A phenylalanine on a loop of the target, flanked by other hydrophobic side chains, is the landmark of this site. The target is an alpha/beta hydrolase fold-3 domain-containing protein from Eubacteriales, possibly just one domain of it, and the binder is a 75-residue miniprotein. All structures and binding outcomes here are computed, not measured.

Target sequence: MYFPGGGSRRWQLPYRGSIRNYIEGTGAELWIPLYPLLPDYDLMDETEFTIRLHEKMLKRFPAENIVWLGISGGADVLMQAGRHMVKKYPELPMPGLMLPVSVSGLLMSEDAKTRMRGIDSRDPILHWDMFETMVKYYNPNGDLPQYILGKADEDDYTGFPKIIMYFGGDEVFAGIAPDYEKSFIRCGVKDYEIKIKEGMPHAYPMFTFLKEGREGEREIIADINRYFESC

Starting binder: KYKVKIISPDDDDDDDDDDLDDEDDDDSSEQQKLIDKADKEYQKMMKIYKKLEKEYPDDERLAIKKFFKEVRPYL

Structure prediction before any mutation:
């Protein structure tokens, strides 16, 4: 599954060249979920849609052959669904591999905010304090649970499959990466990697007209293939 | 010719009727429109970057930084 970005307000799909590269490079069938969007739907609706779609994939593919790849807002959607599954659907098998690209969650630790402030002047896209207003937008009724909103340093990842996280070194979200690592260690997630590409911005693997964007896309494809080879 | 499926919320409830609406290769008119939009956005961004690359031929990092600042409203 390839989860498009767009802040849960729109679907920013990959262009045909990227679709081709993922399919030809991995031999996989590509599914692009058009998950429900805000404001008409909420983050729980996105999560429930994702789980229903995953159930459809499980009818056709063994869980070890299912990969979740998501970019920006799409990375948050797959992480929300993963956290919801381990909490509410423990009998449902997780995907074999999760690949969040430029993920954040909505709730930040004070340490994450400090690291994000240290990156802010290098980030051409995002600002460290964007979450102060975004939580009200994504949770206007205040009734969504923390594991849906996402707090990297506190969430329970017990039962997560192999996970590889990708960040640009010049995106403020790279300041959140140490919180994910601490939480993976705390939860016993044994097979994780956190990759930070120095000098790269938010969601850089999408911009394949840039050399570094092409390198990022190729690295993701190579990581998928290494995972399939290990099965 | 690629095996791609674009899946909306309305497609979850009835798998049998969706097969009747598509030609044999999963390319619906709606699916095609979404991919065409993504291609147009990619081409627009690439053109913006190419202009900035020409404006700043000796400072690729500045061209990339200015590119992302210009396209940020669309991301």
């Amino acid at each position: 599954m390839y989860f498009p970005g767009g802040g849960s307000r729109r679907w920013q799909l990959p262009y045909r060249g990227s679709i081709r590269n993922y399919i030809e490079g991995t031999g996989a069938e590509l599914w692009i979920p058009l998950y429900p969007l805000l404001p008409d739907y909420d983050l729980m609706d996105e999560t429930e849609f994702t789980i229903r779609l995953h159930e459809k994939m499980l009818k056709r593919f063994p869980a070890e052959n299912i990969v979740w790849l998501g970019i920006s807002g799409g990375a948050d959607v797959l992480m929300q669904a993963g956290r919801h599954m381990v909490k509410k659907y423990p009998e449902l098998p997780m995907p074999g591999l999760m690949l969040p690209v430029s993920v954040s969650g909505l709730l930040m630790s004070e340490d994450a905010k400090t690291r994000m402030r240290g990156i802010d002047s290098r980030d051409p896209i995002l600002h460290w304090d964007m979450f102060e207003t975004m939580v009200k937008y994504y949770n206007p009724n205040g009734d969504l649970p923390q594991y849906i909103l996402g707090k990297a340093d506190e969430d329970d990842y017990t039962g997560f499959p192999k996970i590889i996280m990708y960040f640009g070194g010049d995106e403020v979200f790279a300041g959140i990466a140490p919180d994910y690592e601490k939480s993976f260690i705390r939860c016993g997630v044994k097979d994780y990697e956190i990759k930070i590409k120095e000098g790269m911005p938010h969601a850089y693997p999408m911009f394949t007209f840039l050399k570094e964007g092409r390198e990022g896309e190729r690295e993701i494809i190579a990581d998928i293939n290494r995972y399939f080879e290990s099965c | 010719k690629y095996k791609v499926k674009i899946i909306s919320p309305d497609d979850d409830d009835d798998d049998d009727d969706d097969d009747l609406d598509d030609e044999d290769d999963d390319d619906s008119s709606e699916q095609q429109k979404l991919i065409d939009k993504a291609d147009k956005e990619y081409q627009k961004m690439m053109k913006i970057y190419k202009k900035l690359e020409k404006e700043y031929p000796d400072d690729e990092r500045l061209a990339i930084k200015k590119f992302f600042k210009e396209v940020r409203p669309y991301l």

The binder's short strand pairs with the target's backbone from L30 to L34, and a long acidic loop leads on to two helices. The first helix runs past the target's R16 to that phenylalanine, F209, and the second lies against the target's P124, I125, P201 and F207.

Round 1 makes two binder replacements, Y to H at position 2 and M to L at position 45, and the variant shows unchanged predicted binding. Near the binder's N-terminus, Y2 rests against the target's R20, I23 and E24 and hydrogen-bonds to E24, whereas histidine finds no lasting partner. In the first helix, M45 reaches the target's F207 and F209, and leucine keeps only F209. The lost contacts seem dispensable, and the starting design stays.

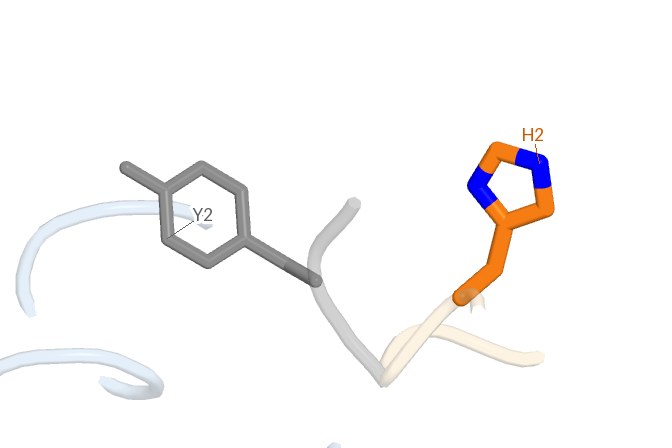
Y to H at position 2, with the old side chain gray and the new one orange; target residues, blue in these close-ups, are too distant to appear. Each close-up shows one of several predicted models, with close polar atoms joined by dashes; only those that persist from model to model count as bonds in the text.

Round 2 pairs D to Q at position 36 with M to L at position 45. No effect on affinity is expected. The neutral glutamine gives up the salt bridge from the first helix to the target's R16, and leucine again misses F207. That bridge may be expendable because the binder's D39 also pairs with R16.

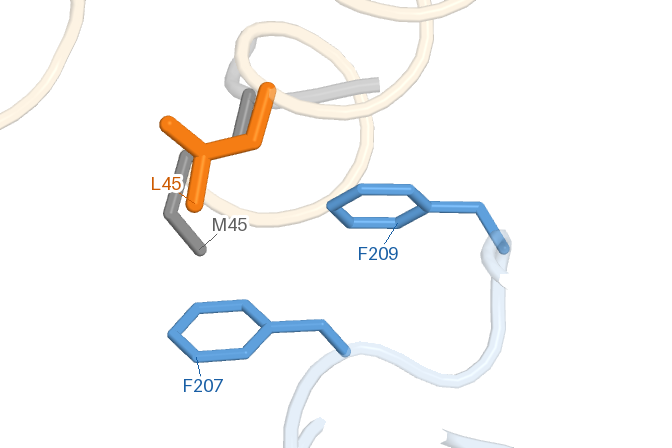
M to L at position 45, with the target's F207 and F209.

In round 3, K to S at position 5 likely makes the binder neither tighter nor looser. Serine removes a positive charge near the target's R60 while keeping the contact with W31 and the backbone hydrogen bonds to L30 and I32. This strand position probably works mostly through its backbone.

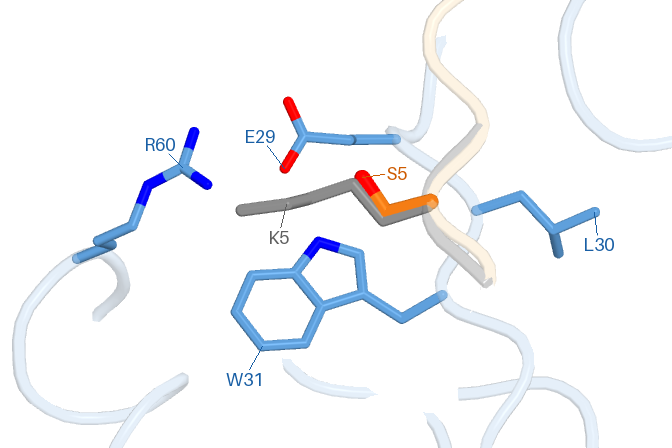
K to S at position 5, with the target's E29, L30, W31 and R60.

Round 4 brings E to R at position 60, and the short version is likely better binding. The glutamate, in the binder's second helix, sits close to the target's E212, acid against acid. Arginine forms a salt bridge with that same residue, so the gain plausibly comes from turning repulsion into attraction. This becomes the best design so far, and the following rounds build on it.

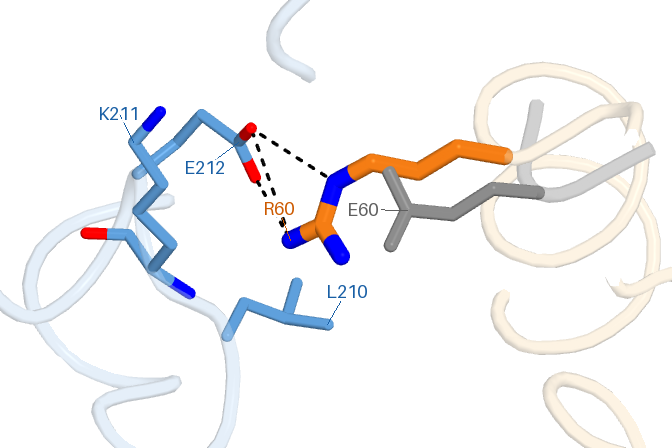
E to R at position 60, with the target's L210, K211 and E212.

What D to V at position 16 does in round 5 is leave predicted binding as it was. This aspartate in the acidic loop has no regular partner, while valine lies against the target's W31. The loop is probably flexible, which could make such a contact worth little, and the replacement is not kept.

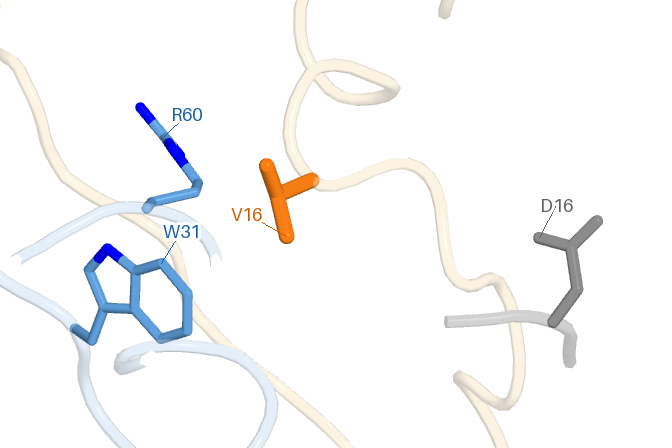
D to V at position 16, with the target's W31 and R60.

Round 6 tries D to I at position 17, and modelled binding is unchanged. Isoleucine leans on the target's K56 where the aspartate held nothing, and the binder's Q32 picks up a hydrogen bond to the target's R16. Again, extra contact from the loop brings no evident benefit.

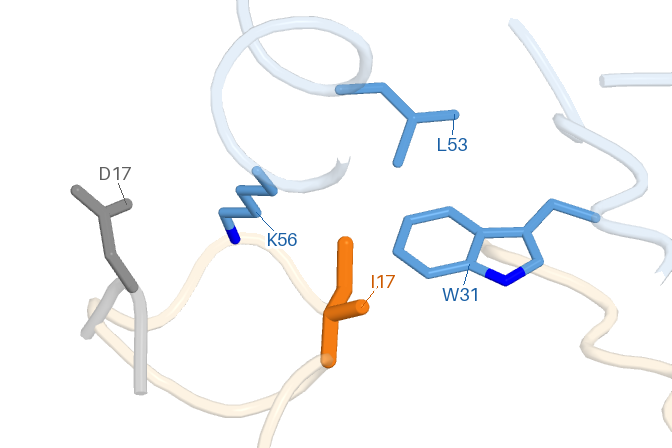
D to I at position 17, with the target's W31, L53 and K56.

For round 7, D to V at position 12, the expected effect on affinity is nil. The aspartate only grazes the target's F49 and K56. Valine settles against F49, R52 and L53, with a backbone hydrogen bond to R52, while the binder's D13 and D14 engage the target's R52 and K56 respectively. The contacts don't explain why this richer interface does no better.

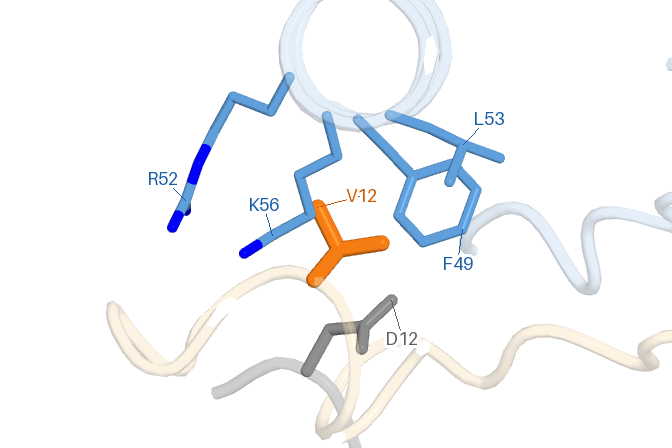
D to V at position 12, with the target's F49, R52, L53 and K56.

Round 8 combines D to L at position 10 with D to N at position 15, likely leaving the binder no tighter or looser than the best design so far. Neither loop position holds the target before or after. Farther off, the binder's R72 gains a hydrogen bond to the backbone of the target's I125, to no apparent advantage.

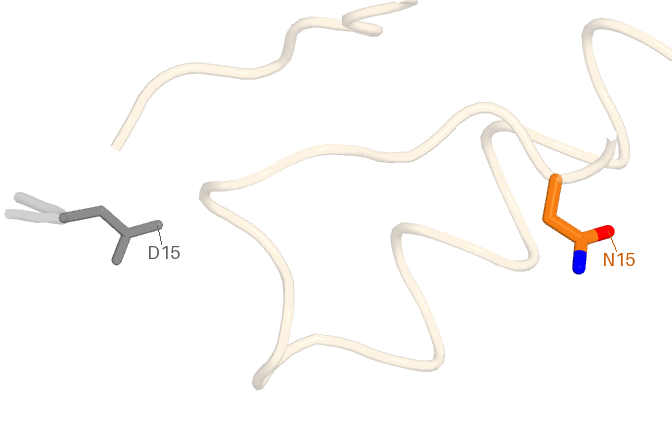
D to N at position 15, with no target residue near enough to draw.

Round 9 makes I to L at position 35 and R to K at position 61: in short, likely no change in binding. In the first helix, isoleucine lies against the target's R16, and leucine keeps that contact and adds L13. In the second, arginine brushes the target's E198 and G199, and lysine loses touch with them. The hydrogen bond from the binder's Q32 to R16 also appears. Both replacements conserve the side chain's character, which may explain the tolerance.

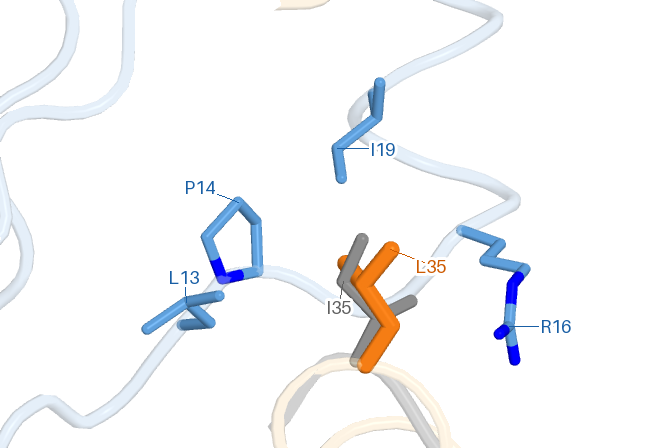
I to L at position 35, with the target's L13, P14, R16 and I19.

Round 10 takes I to E at position 35 with Y to L at position 42, and what the pair does is sharply reduce predicted binding. Glutamate trades hydrophobic contact with the target's R16 for a salt bridge. Y42, farther along the first helix, lies against the target's Y15, T208 and F209 and hydrogen-bonds to Y15, T208 and the F209 backbone. Leucine still touches Y15 and F209, but without a hydroxyl it makes none of those bonds.

The binder also changes position, its N-terminal end leaving the target's I19, I23 and E29 for L34, P36 and F49. Losing the tyrosine's hydrogen bonds is a plausible cause, but neither replacement is tested alone. The pair is dropped.

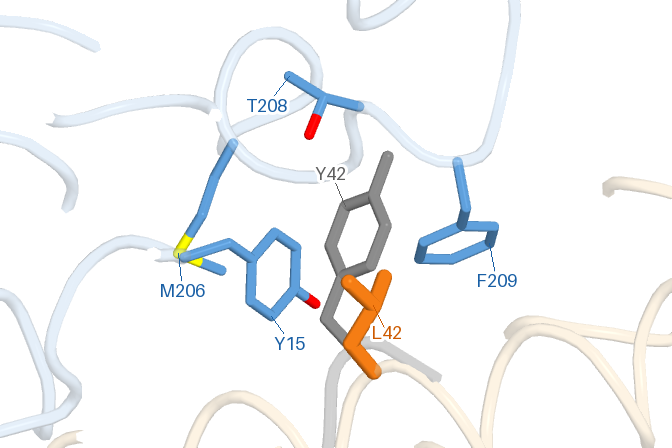
Y to L at position 42, with the target's Y15, M206, T208 and F209.

The round 11 variant, with D to I at position 17 and I to L at position 35, shows no change in computed binding. The earlier contacts recur: isoleucine reaches the target's K56, leucine adds L13, and the binder's Q32 bonds to R16. Combining these small additions yields no gain.

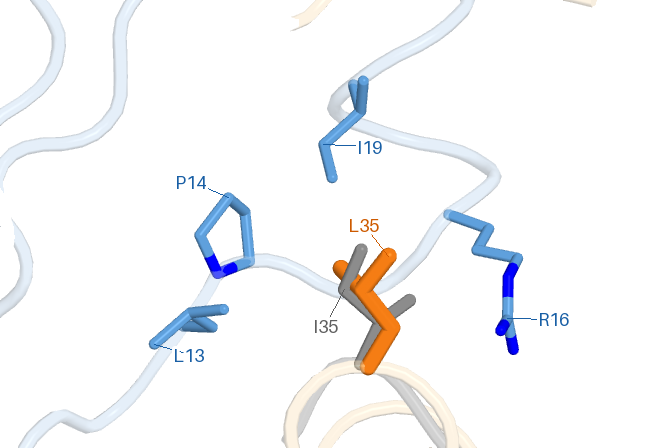
I to L at position 35, with the target's L13, P14, R16 and I19.

Round 12 tests D to L at position 10 alone, with no effect on affinity expected. Neither side chain engages the target, consistent with a position that contributes little. A hydrogen bond from the binder's Y2 to the target's E24 appears without improving matters.

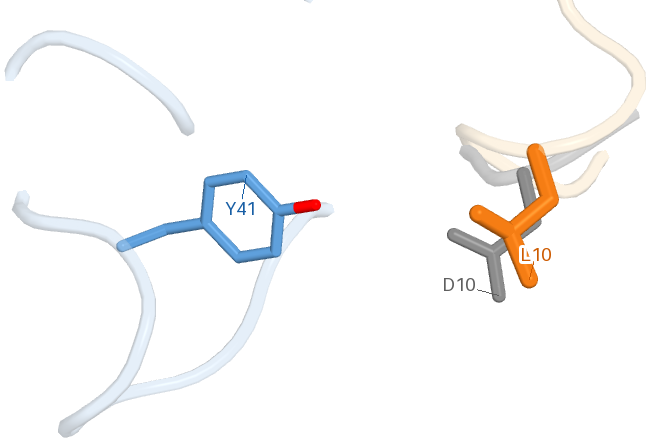
D to L at position 10, with the target's Y41.

In round 13, I to L at position 35 by itself likely neither tightens nor loosens binding. Leucine again spans the target's L13 and R16, and the hydrogen bonds from the binder's Y2 and Q32 both appear. Either branched hydrophobic side chain seems to serve here.

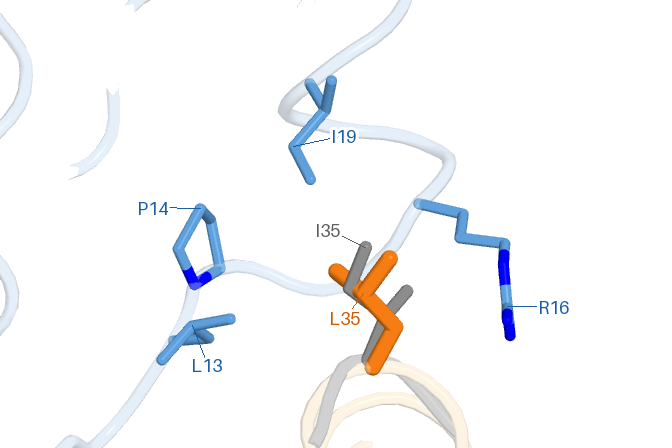
I to L at position 35 as a single replacement, with the target's L13, P14, R16 and I19.

Round 14 makes D to Y at position 10 and D to S at position 12, and the short version is that binding likely stays the same. Tyrosine just skims the target's Y41, serine loses the aspartate's faint contact with F49 and K56, and the binder's L34 comes away from the target's W11. These contacts appear too marginal to matter.

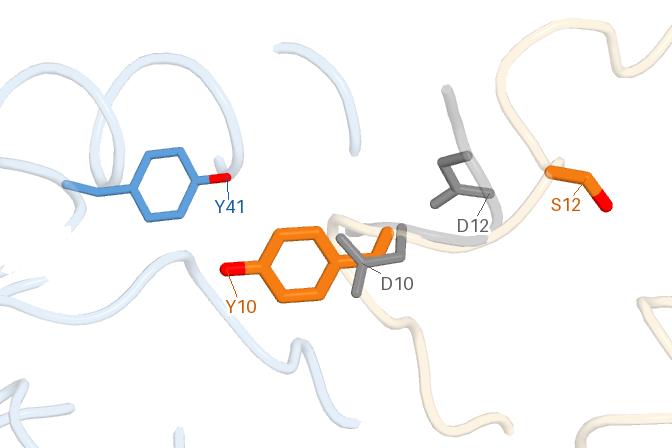
D to S at position 12 and D to Y at position 10, with the target's Y41.

What D to R at position 39 does in round 15 is greatly reduce predicted binding. From the first helix, D39 lies against the target's R16, forms a salt bridge with its side chain and hydrogen-bonds to its backbone. Arginine keeps none of this, and the binder is displaced much as in round 10, its N-terminal end moving from the target's I19, I23 and E29 toward L34 and F49. The aspartate is probably an anchor, although a bulky positive side chain beside R16 may add a penalty of its own. D39 stays.

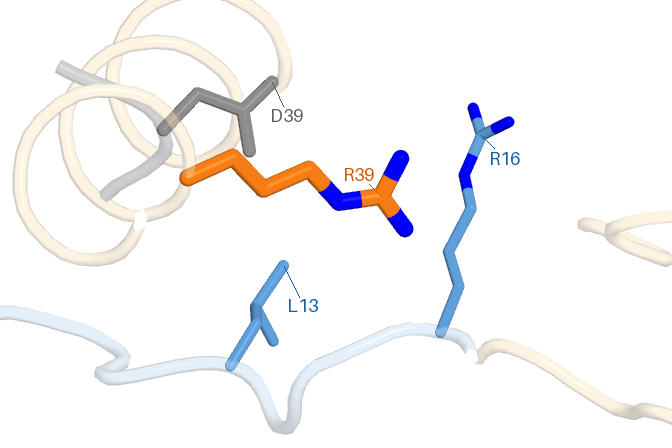
D to R at position 39, with the target's L13 and R16.

Round 16 joins D to N at position 15 with D to S at position 19, and the variant shows the same predicted binding. Both loop positions stay clear of the target before and after, so their negative charges seem to matter little.

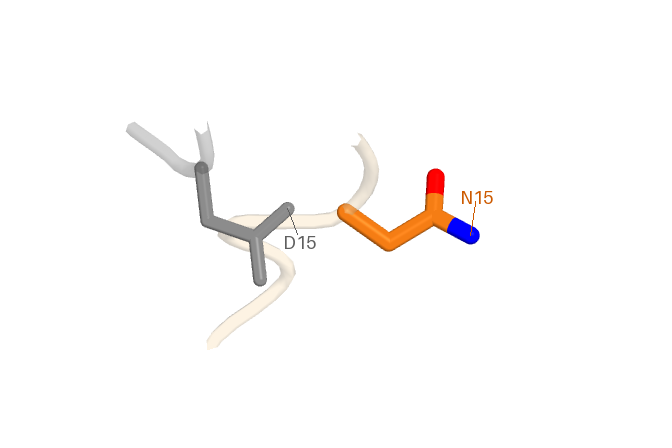
D to N at position 15, with no target residue in range.

Round 17 makes M to F at position 45 and F to Y at position 68. The predicted effect on affinity is beneficial. F45 keeps methionine's partners, the target's F207 and F209, but offers them an aromatic ring. In the second helix, Y68 retains the target's P124, I125, P201 and F207, gives up L210, and gains H202, including a hydrogen bond to its backbone.

Elsewhere, the binder's I64 meets the target's P201 and L210 and its E41 bonds to the target's Q12, while its Y42 and L75 lose their packing against T208 and I125 respectively. Aromatic packing and the new hydroxyl could each help, but their shares cannot be separated. Both replacements are kept.

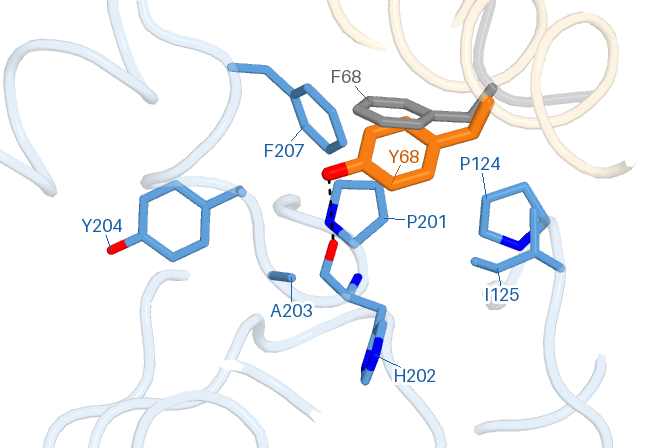
F to Y at position 68, with the target's P124, I125, P201, H202, A203, Y204 and F207.

The best design overall carries E to R at position 60, M to F at position 45 and F to Y at position 68. It is predicted to bind far better than the start, with a confidently modelled interface.

Final binder: KYKVKIISPDDDDDDDDDDLDDEDDDDSSEQQKLIDKADKEYQKFMKIYKKLEKEYPDDRRLAIKKFYKEVRPYL

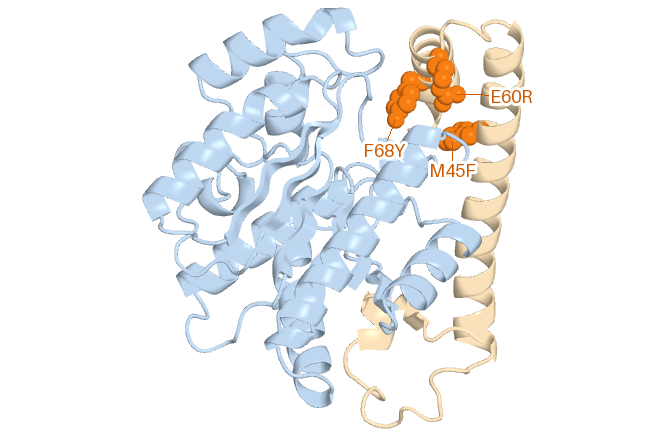
The final complex, with the target pale blue, the binder pale orange and the side chains that differ from the start as orange spheres.

The predictions favor a binder whose strand pairs with the target's L30 to L34 and whose helices cover F207, F209 and L210 with hydrophobic side chains. Binder position 39 wants an aspartate facing the target's R16, and position 60 an arginine facing E212. Phenylalanine at 45 and tyrosine at 68 are favored as a pair. Position 42 is best left as a hydrogen-bonding tyrosine and position 35 as isoleucine or leucine, though the evidence against changing them comes from a joint replacement.

The things to avoid are a positive charge at binder position 39, an acid at 60, and glutamate at 35 together with leucine at 42. Positions 2, 5, 36 and 61 tolerate the replacements tried, and extra hydrophobic contacts from the acidic loop bring no predicted gain.